Mutations in a minibinder against a halobacterial BsuPI domain protein

Target sequence: MCSQTVETDSAPVYLLPSPTVGDAPDSLELTLANESATDLSFDPYSWSVRKKSASGWSEIEQEWSGGGTLTVASGDSETWSVETVVGYITESATLNSGAYSAAINVPNPNGDDWITCLAVFGLR

Starting minibinder sequence: SLLGIEVTEDQIKPDKEPFQNGDKLKMLAALEFEGKEYAALIEVDKDDDGEPIYKVLQAVELEN

Predicted starting complex, target first:
Amino acid sequence: MCSQTVETDSAPVYLLPSPTVGDAPDSLELTLANESATDLSFDPYSWSVRKKSASGWSEIEQEWSGGGTLTVASGDSETWSVETVVGYITESATLNSGAYSAAINVPNPNGDDWITCLAVFGLR
Amino acid sequence: SLLGIEVTEDQIKPDKEPFQNGDKLKMLAALEFEGKEYAALIEVDKDDDGEPIYKVLQAVELEN
């Protein structure tokens, strides 16, 4: 299960922001933790980012169709700054103050489908 | 901190399309709690009777 909570029974794959709110994209980090028994192989350029608006959530326009493979081994983690993640999505977007979510899809360690790992963060 | 608290349906203003994540349902939503509004990631689970449980996974206070 990909979640932002530490479950008492399991939270095998999850994405955490650190800190939750910051002044700039390069001061916010997103860590994907793999506490499952399975290595995860996925496209590390496949991020999406949404901004909270009065009417819901708006996705930042994807300008790139990059591709690659990153493997996060069982027990390992991988960290990106929000600045890096936004750079994978768009050439020159500037993120205004507000609340955001970032998403990346990884293989389900307990199945044959894919799961979405989400983090919610803020910019001042 | 709102992390890990259970909330009721009347405190939640969901986006229209929650998504399935494995065997769990998750949503990005506005959450009203103690007079404040948050952007939140919420997991929908079920209790022993099959009724929905809404658990806050992550939240950021919305400033107005």

The target is an intracellular proteinase inhibitor BsuPI domain-containing protein from Halobacteria, possibly a single domain of it. The strands of the 64-residue binder lie against target strands bearing K52, W57, A99, L118, V120 and F121, with further contacts to the target's N-terminal segment. Every structure and binding outcome described here is computed rather than measured. Each variant is compared with its parent, the best design up to that point.

N21R leaves predicted binding essentially unchanged and is not kept. In the binder's first strand, N21 rests against target I115 and hydrogen bonds to the T116 backbone. Arginine gives up I115 but still bonds to T116 in a shifted pose, which may explain the even exchange.

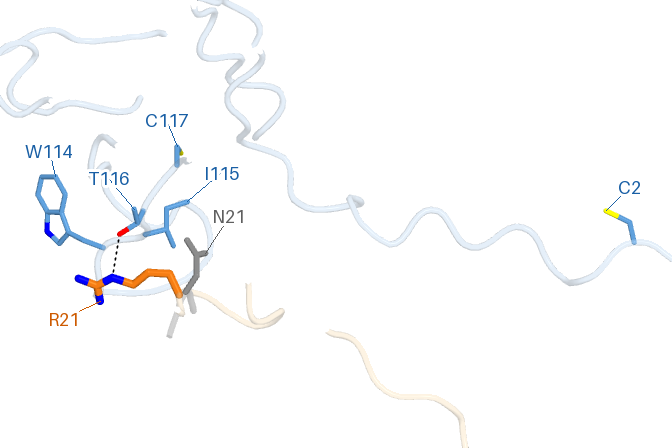
N21R near target I115 and T116, with the old side chain gray, the new one orange and target residues blue. In every panel, a dashed line is a polar contact in that particular model; the text follows the consensus of the predictions, so the two can differ.

F19Q, in the same strand, is predicted to be tolerated, and the parent stays. The phenyl ring spans target T116 and L118, whereas glutamine meets only L118. As the pose shifts, binder N21 loses its contacts, but binder V60 reaches target V21 and G122, perhaps compensating.

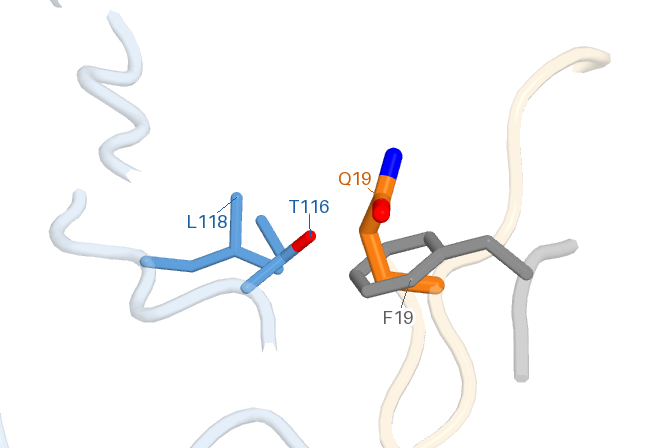
F19Q beside target T116 and L118.

K55Y is predicted to weaken binding greatly and is dropped. This fourth-strand lysine forms a salt bridge with target E7, which neutral tyrosine cannot reproduce. The lost charge or the bulky ring may be responsible, but the variant cannot be placed reliably on the target.

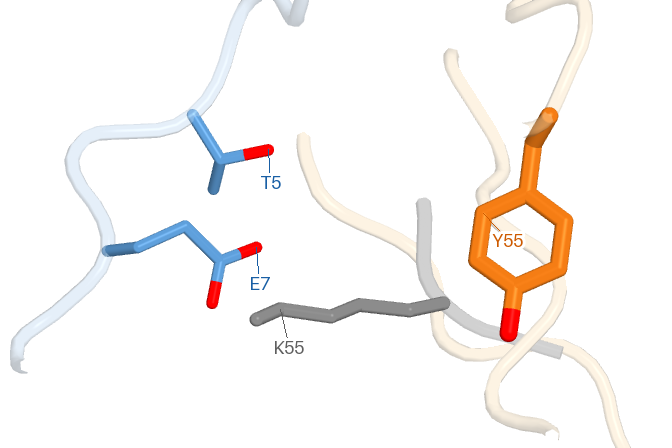
K55Y laid onto the parent's pose, near target T5 and E7.

V60E comes out far behind in the prediction. Also in the fourth strand, valine sits against the nonpolar target residues A99, V120 and F121. Burying a carboxylate there would probably be costly, although the variant gives no dependable structure to confirm this.

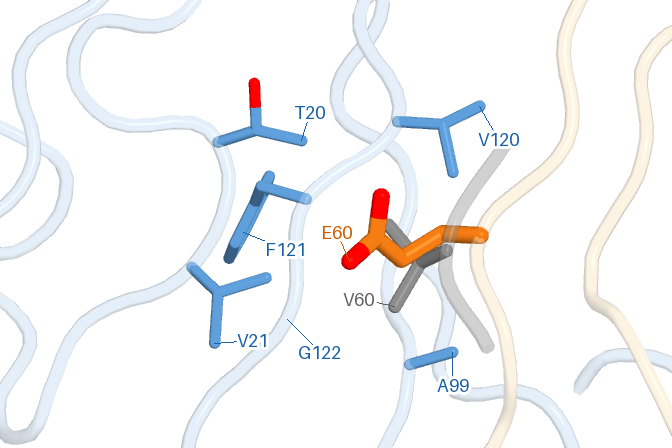
V60E among target V21, A99, V120 and F121.

With D15M, predicted binding is reduced and the parent is retained. This loop aspartate touches target G56 and W57 and hydrogen bonds to W57. Methionine is longer and a poor hydrogen-bond partner, so it may suit this spot less well; the variant's placement is uncertain.

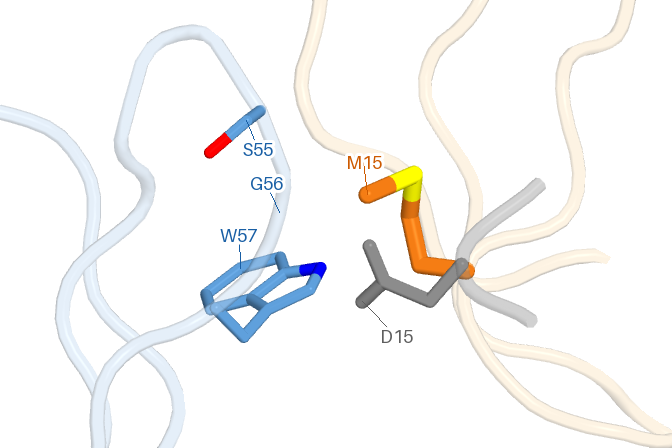
D15M near target S55, G56 and W57.

E43K is predicted to strengthen binding and gives the new parent. The third-strand glutamate lies near the similarly charged target E7, whereas lysine forms a salt bridge with target D9. Relief of repulsion from this acidic segment is a plausible cause. Among other adjustments, binder E17 gains a salt bridge with target R50.

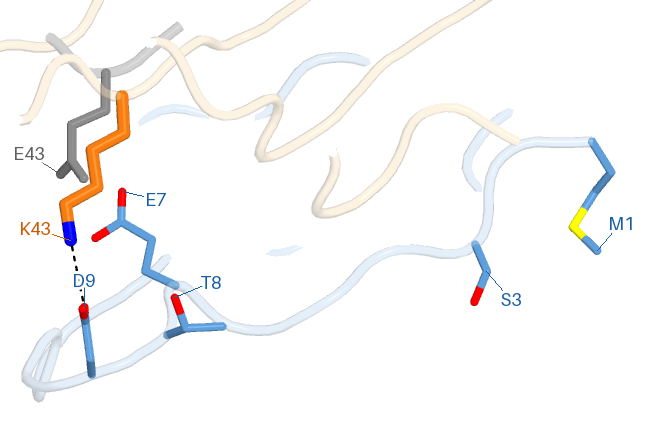
E43K facing target E7, T8 and D9.

Together, D15T, A39V and Q58I are predicted to be highly damaging, and none is kept. In the parent, binder D15 now pairs with target K52, binder A39 lies against target K52 and W57, and binder Q58 hydrogen bonds to the target backbone at L15 and V120. The mutations remove a charge, add bulk and remove an amide, respectively. Their effects cannot be separated, and no trustworthy pose emerges.

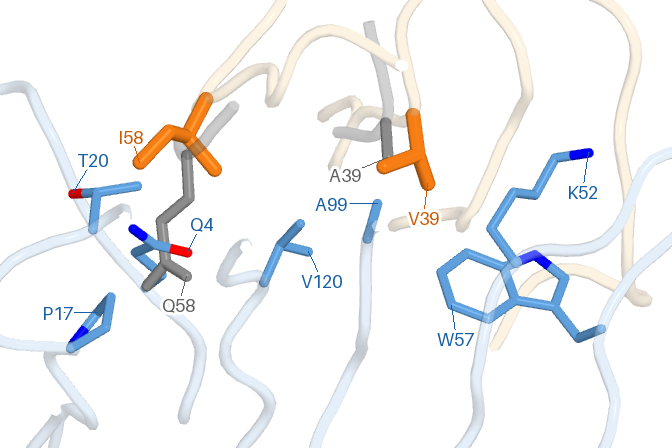
Q58I and A39V with target P17, K52, W57 and V120.

E17L is predicted to boost binding greatly and is carried forward. The first-strand glutamate's salt bridge with target R50 gives way to leucine contacts with both R50 and W57. Covering the arginine's hydrocarbon stem and the indole ring is probably worth more than the ion pair, whose formation costs both charges some hydration.

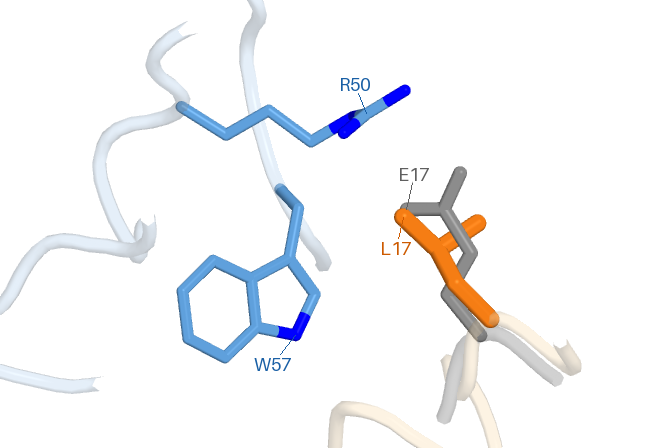
E17L beside target R50 and W57.

K43L makes no clear difference to predicted binding, so lysine stays. In this parent, lysine touches target D9 without a salt bridge, and leucine only grazes target T8. This suggests that the earlier gain owes more to removing glutamate than to adding a positive charge.

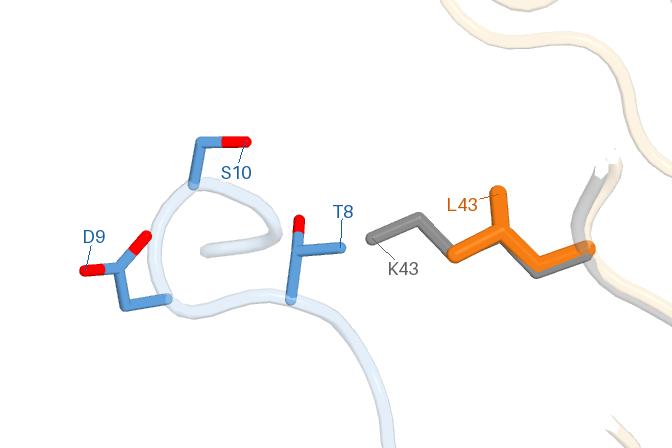
K43L near target T8, D9 and S10.

K55R comes out level in the prediction and is not adopted. Lysine now only brushes target T8, and arginine finds no lasting partner. With the charge preserved and little contact at stake, the exchange appears inconsequential.

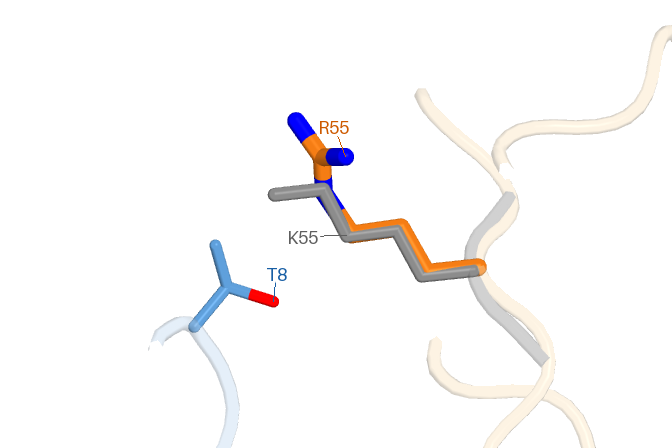
K55R near target T8.

The combination of D15G, K24T and A30Q is predicted to be advantageous and becomes the parent. In the binder's second strand, A30 scarcely reaches target K52, while glutamine lies against it and forms a hydrogen bond. Glycine loosens the binder loop's contact with target S55 and G56, and threonine loses the lysine's faint contact with target D9 and S10. Binder L3 also gains contact with target S3. The new hydrogen bond is an appealing explanation, but no variant isolates it.

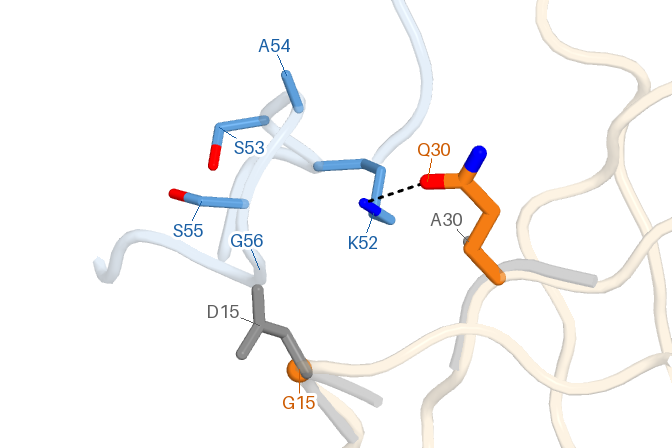
D15G and A30Q along target K52 to G56.

G22T, Q30M and A59L jointly are predicted to diminish binding sharply and are discarded. Methionine still touches target K52 but loses the hydrogen bond. Binder G22, in a loop near target I115, and A59, in the fourth strand near target T20, make only marginal contacts, and their larger replacements make no stable ones. The pose also shifts, so the loss cannot be assigned to one mutation.

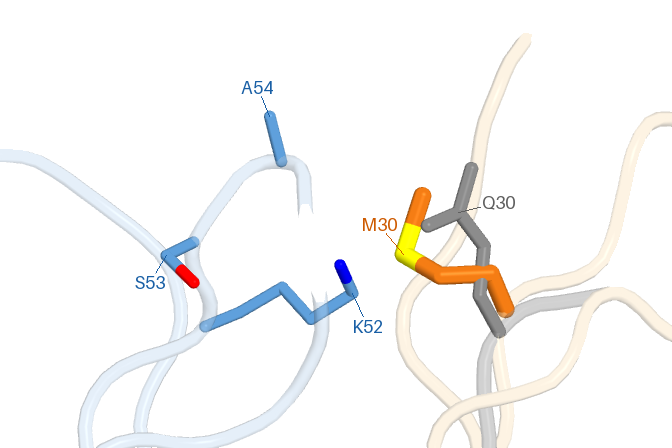
Q30M beside target K52, S53 and A54.

L28I leaves predicted binding about the same, and leucine is retained. From the second strand, leucine contacts target W57, S101 and L118. Isoleucine keeps the first two and adds a backbone hydrogen bond to W57, possibly offsetting the loss of L118.

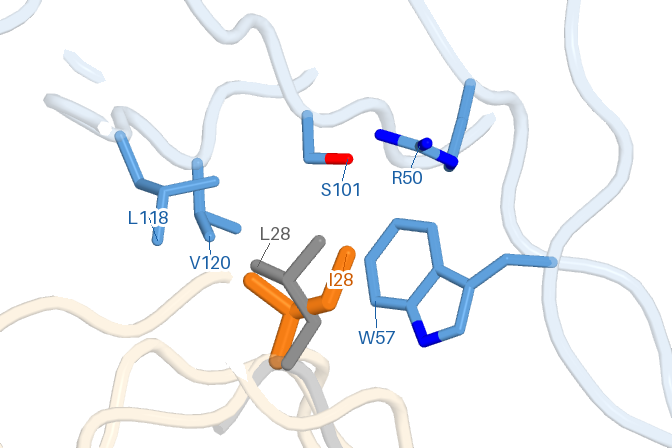
L28I among target W57, S101 and L118.

F19Y is predicted to be tolerated, without displacing the parent. The aromatic ring still covers target T116 and L118, and tyrosine adds a hydrogen bond to target R50. That bond may do little more than replace bonds to water.

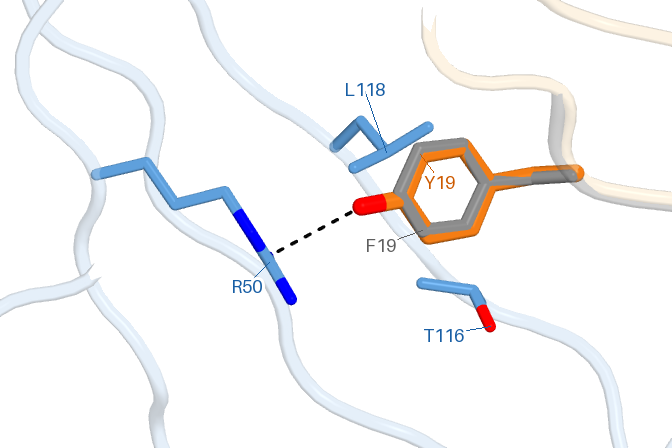
F19Y with target R50, T116 and L118.

With F19M, predicted binding is greatly reduced, so phenylalanine stays. Methionine keeps target L118 but loses T116. Glutamine loses the same contact without penalty in the starting design, so this alone does not explain the result; the ring may matter more in the present parent.

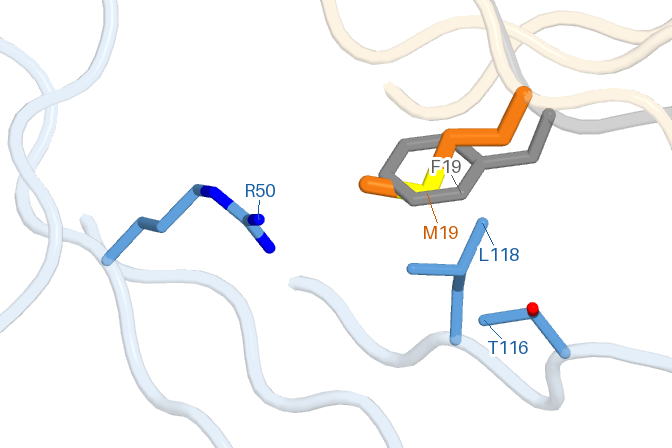
F19M with target R50, T116 and L118.

A variant carrying G15A, F19D and K43E falls far behind in the prediction. Alanine holds no stable contact, aspartate abandons target T116 and L118, and glutamate touches target T5 instead of T8. In the shifted pose, binder L17 also loses target W57. Removing the ring and restoring a negative charge near the target's acidic segment could both contribute.

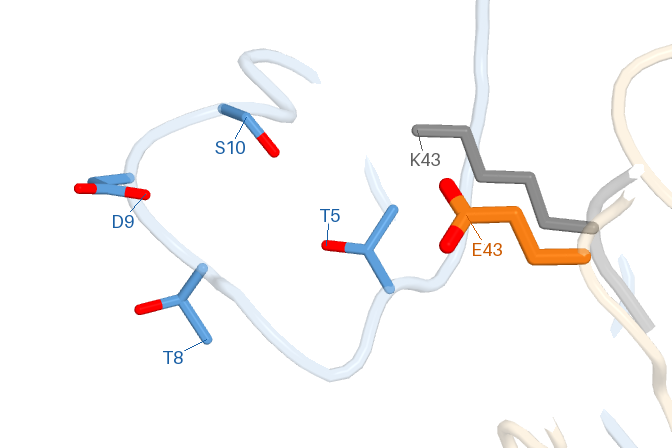
K43E near target T5, T8 and D9.

L3G is predicted to be neutral and is not kept. This loop leucine lies against target S3 and Q4, while glycine makes no persistent contact, suggesting that this peripheral packing contributes little.

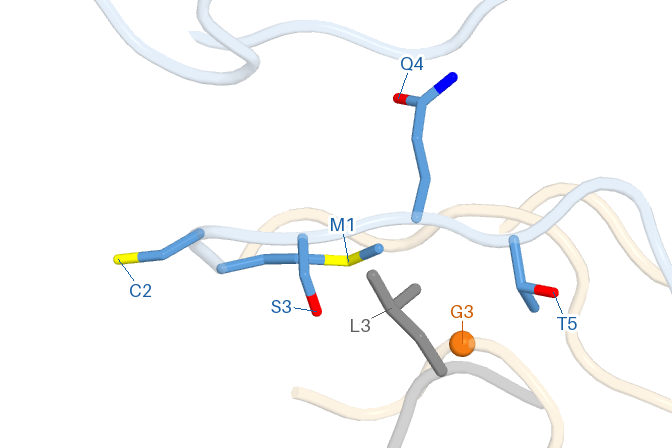
L3G beside target S3 and Q4.

With K43Y, predicted binding is essentially unchanged and the parent stands. Tyrosine contacts target V6 in place of T8, consistent with this position accepting uncharged side chains as readily as lysine.

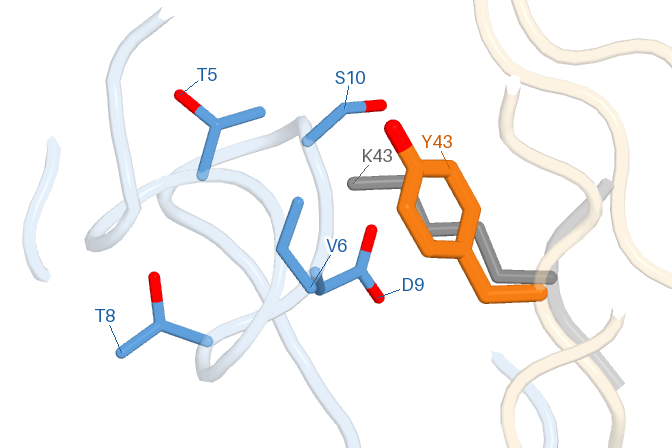
K43Y near target V6, T8 and D9.

The best design carries D15G, E17L, K24T, A30Q and E43K. It comes out far ahead of the starting design in the prediction, with a confidently modelled interface.

Final sequence: SLLGIEVTEDQIKPGKLPFQNGDTLKMLAQLEFEGKEYAALIKVDKDDDGEPIYKVLQAVELEN

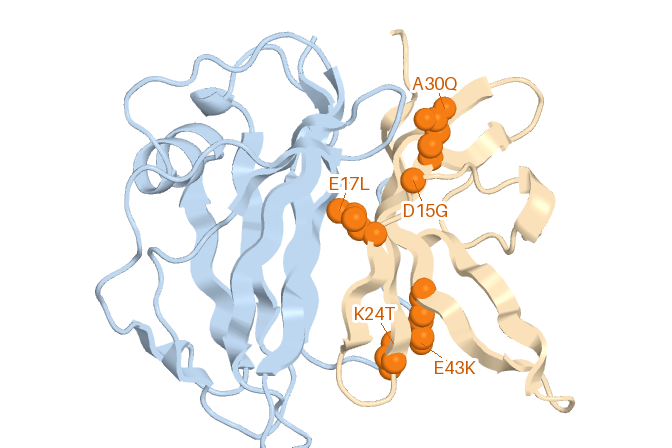
The final complex, with the target pale blue, the binder pale orange and side chains that differ from the start as orange spheres.

The predictions favor a largely nonpolar binder face over the target's strands. Leucine at binder position 17, the clearest single gain, covers target R50 and W57, while binder L28, A39 and L41 extend the packing around target W57 and L118. Binder V60 suits the patch formed by target V21, A99, V120 and F121. In the improved design, position 19 favors phenylalanine or tyrosine over target T116 and L118.

Around this core, binder amides supply hydrogen bonds, from N21 and Q58 to the target backbone and from Q30 to target K52, though their individual worth is unresolved. Binder position 43 accepts lysine, leucine or tyrosine, and position 55 accepts lysine or arginine. The predictions argue against glutamate at binder positions 17, 43 and 60, methionine at 15 and 19, and, at least in the starting design, tyrosine at 55.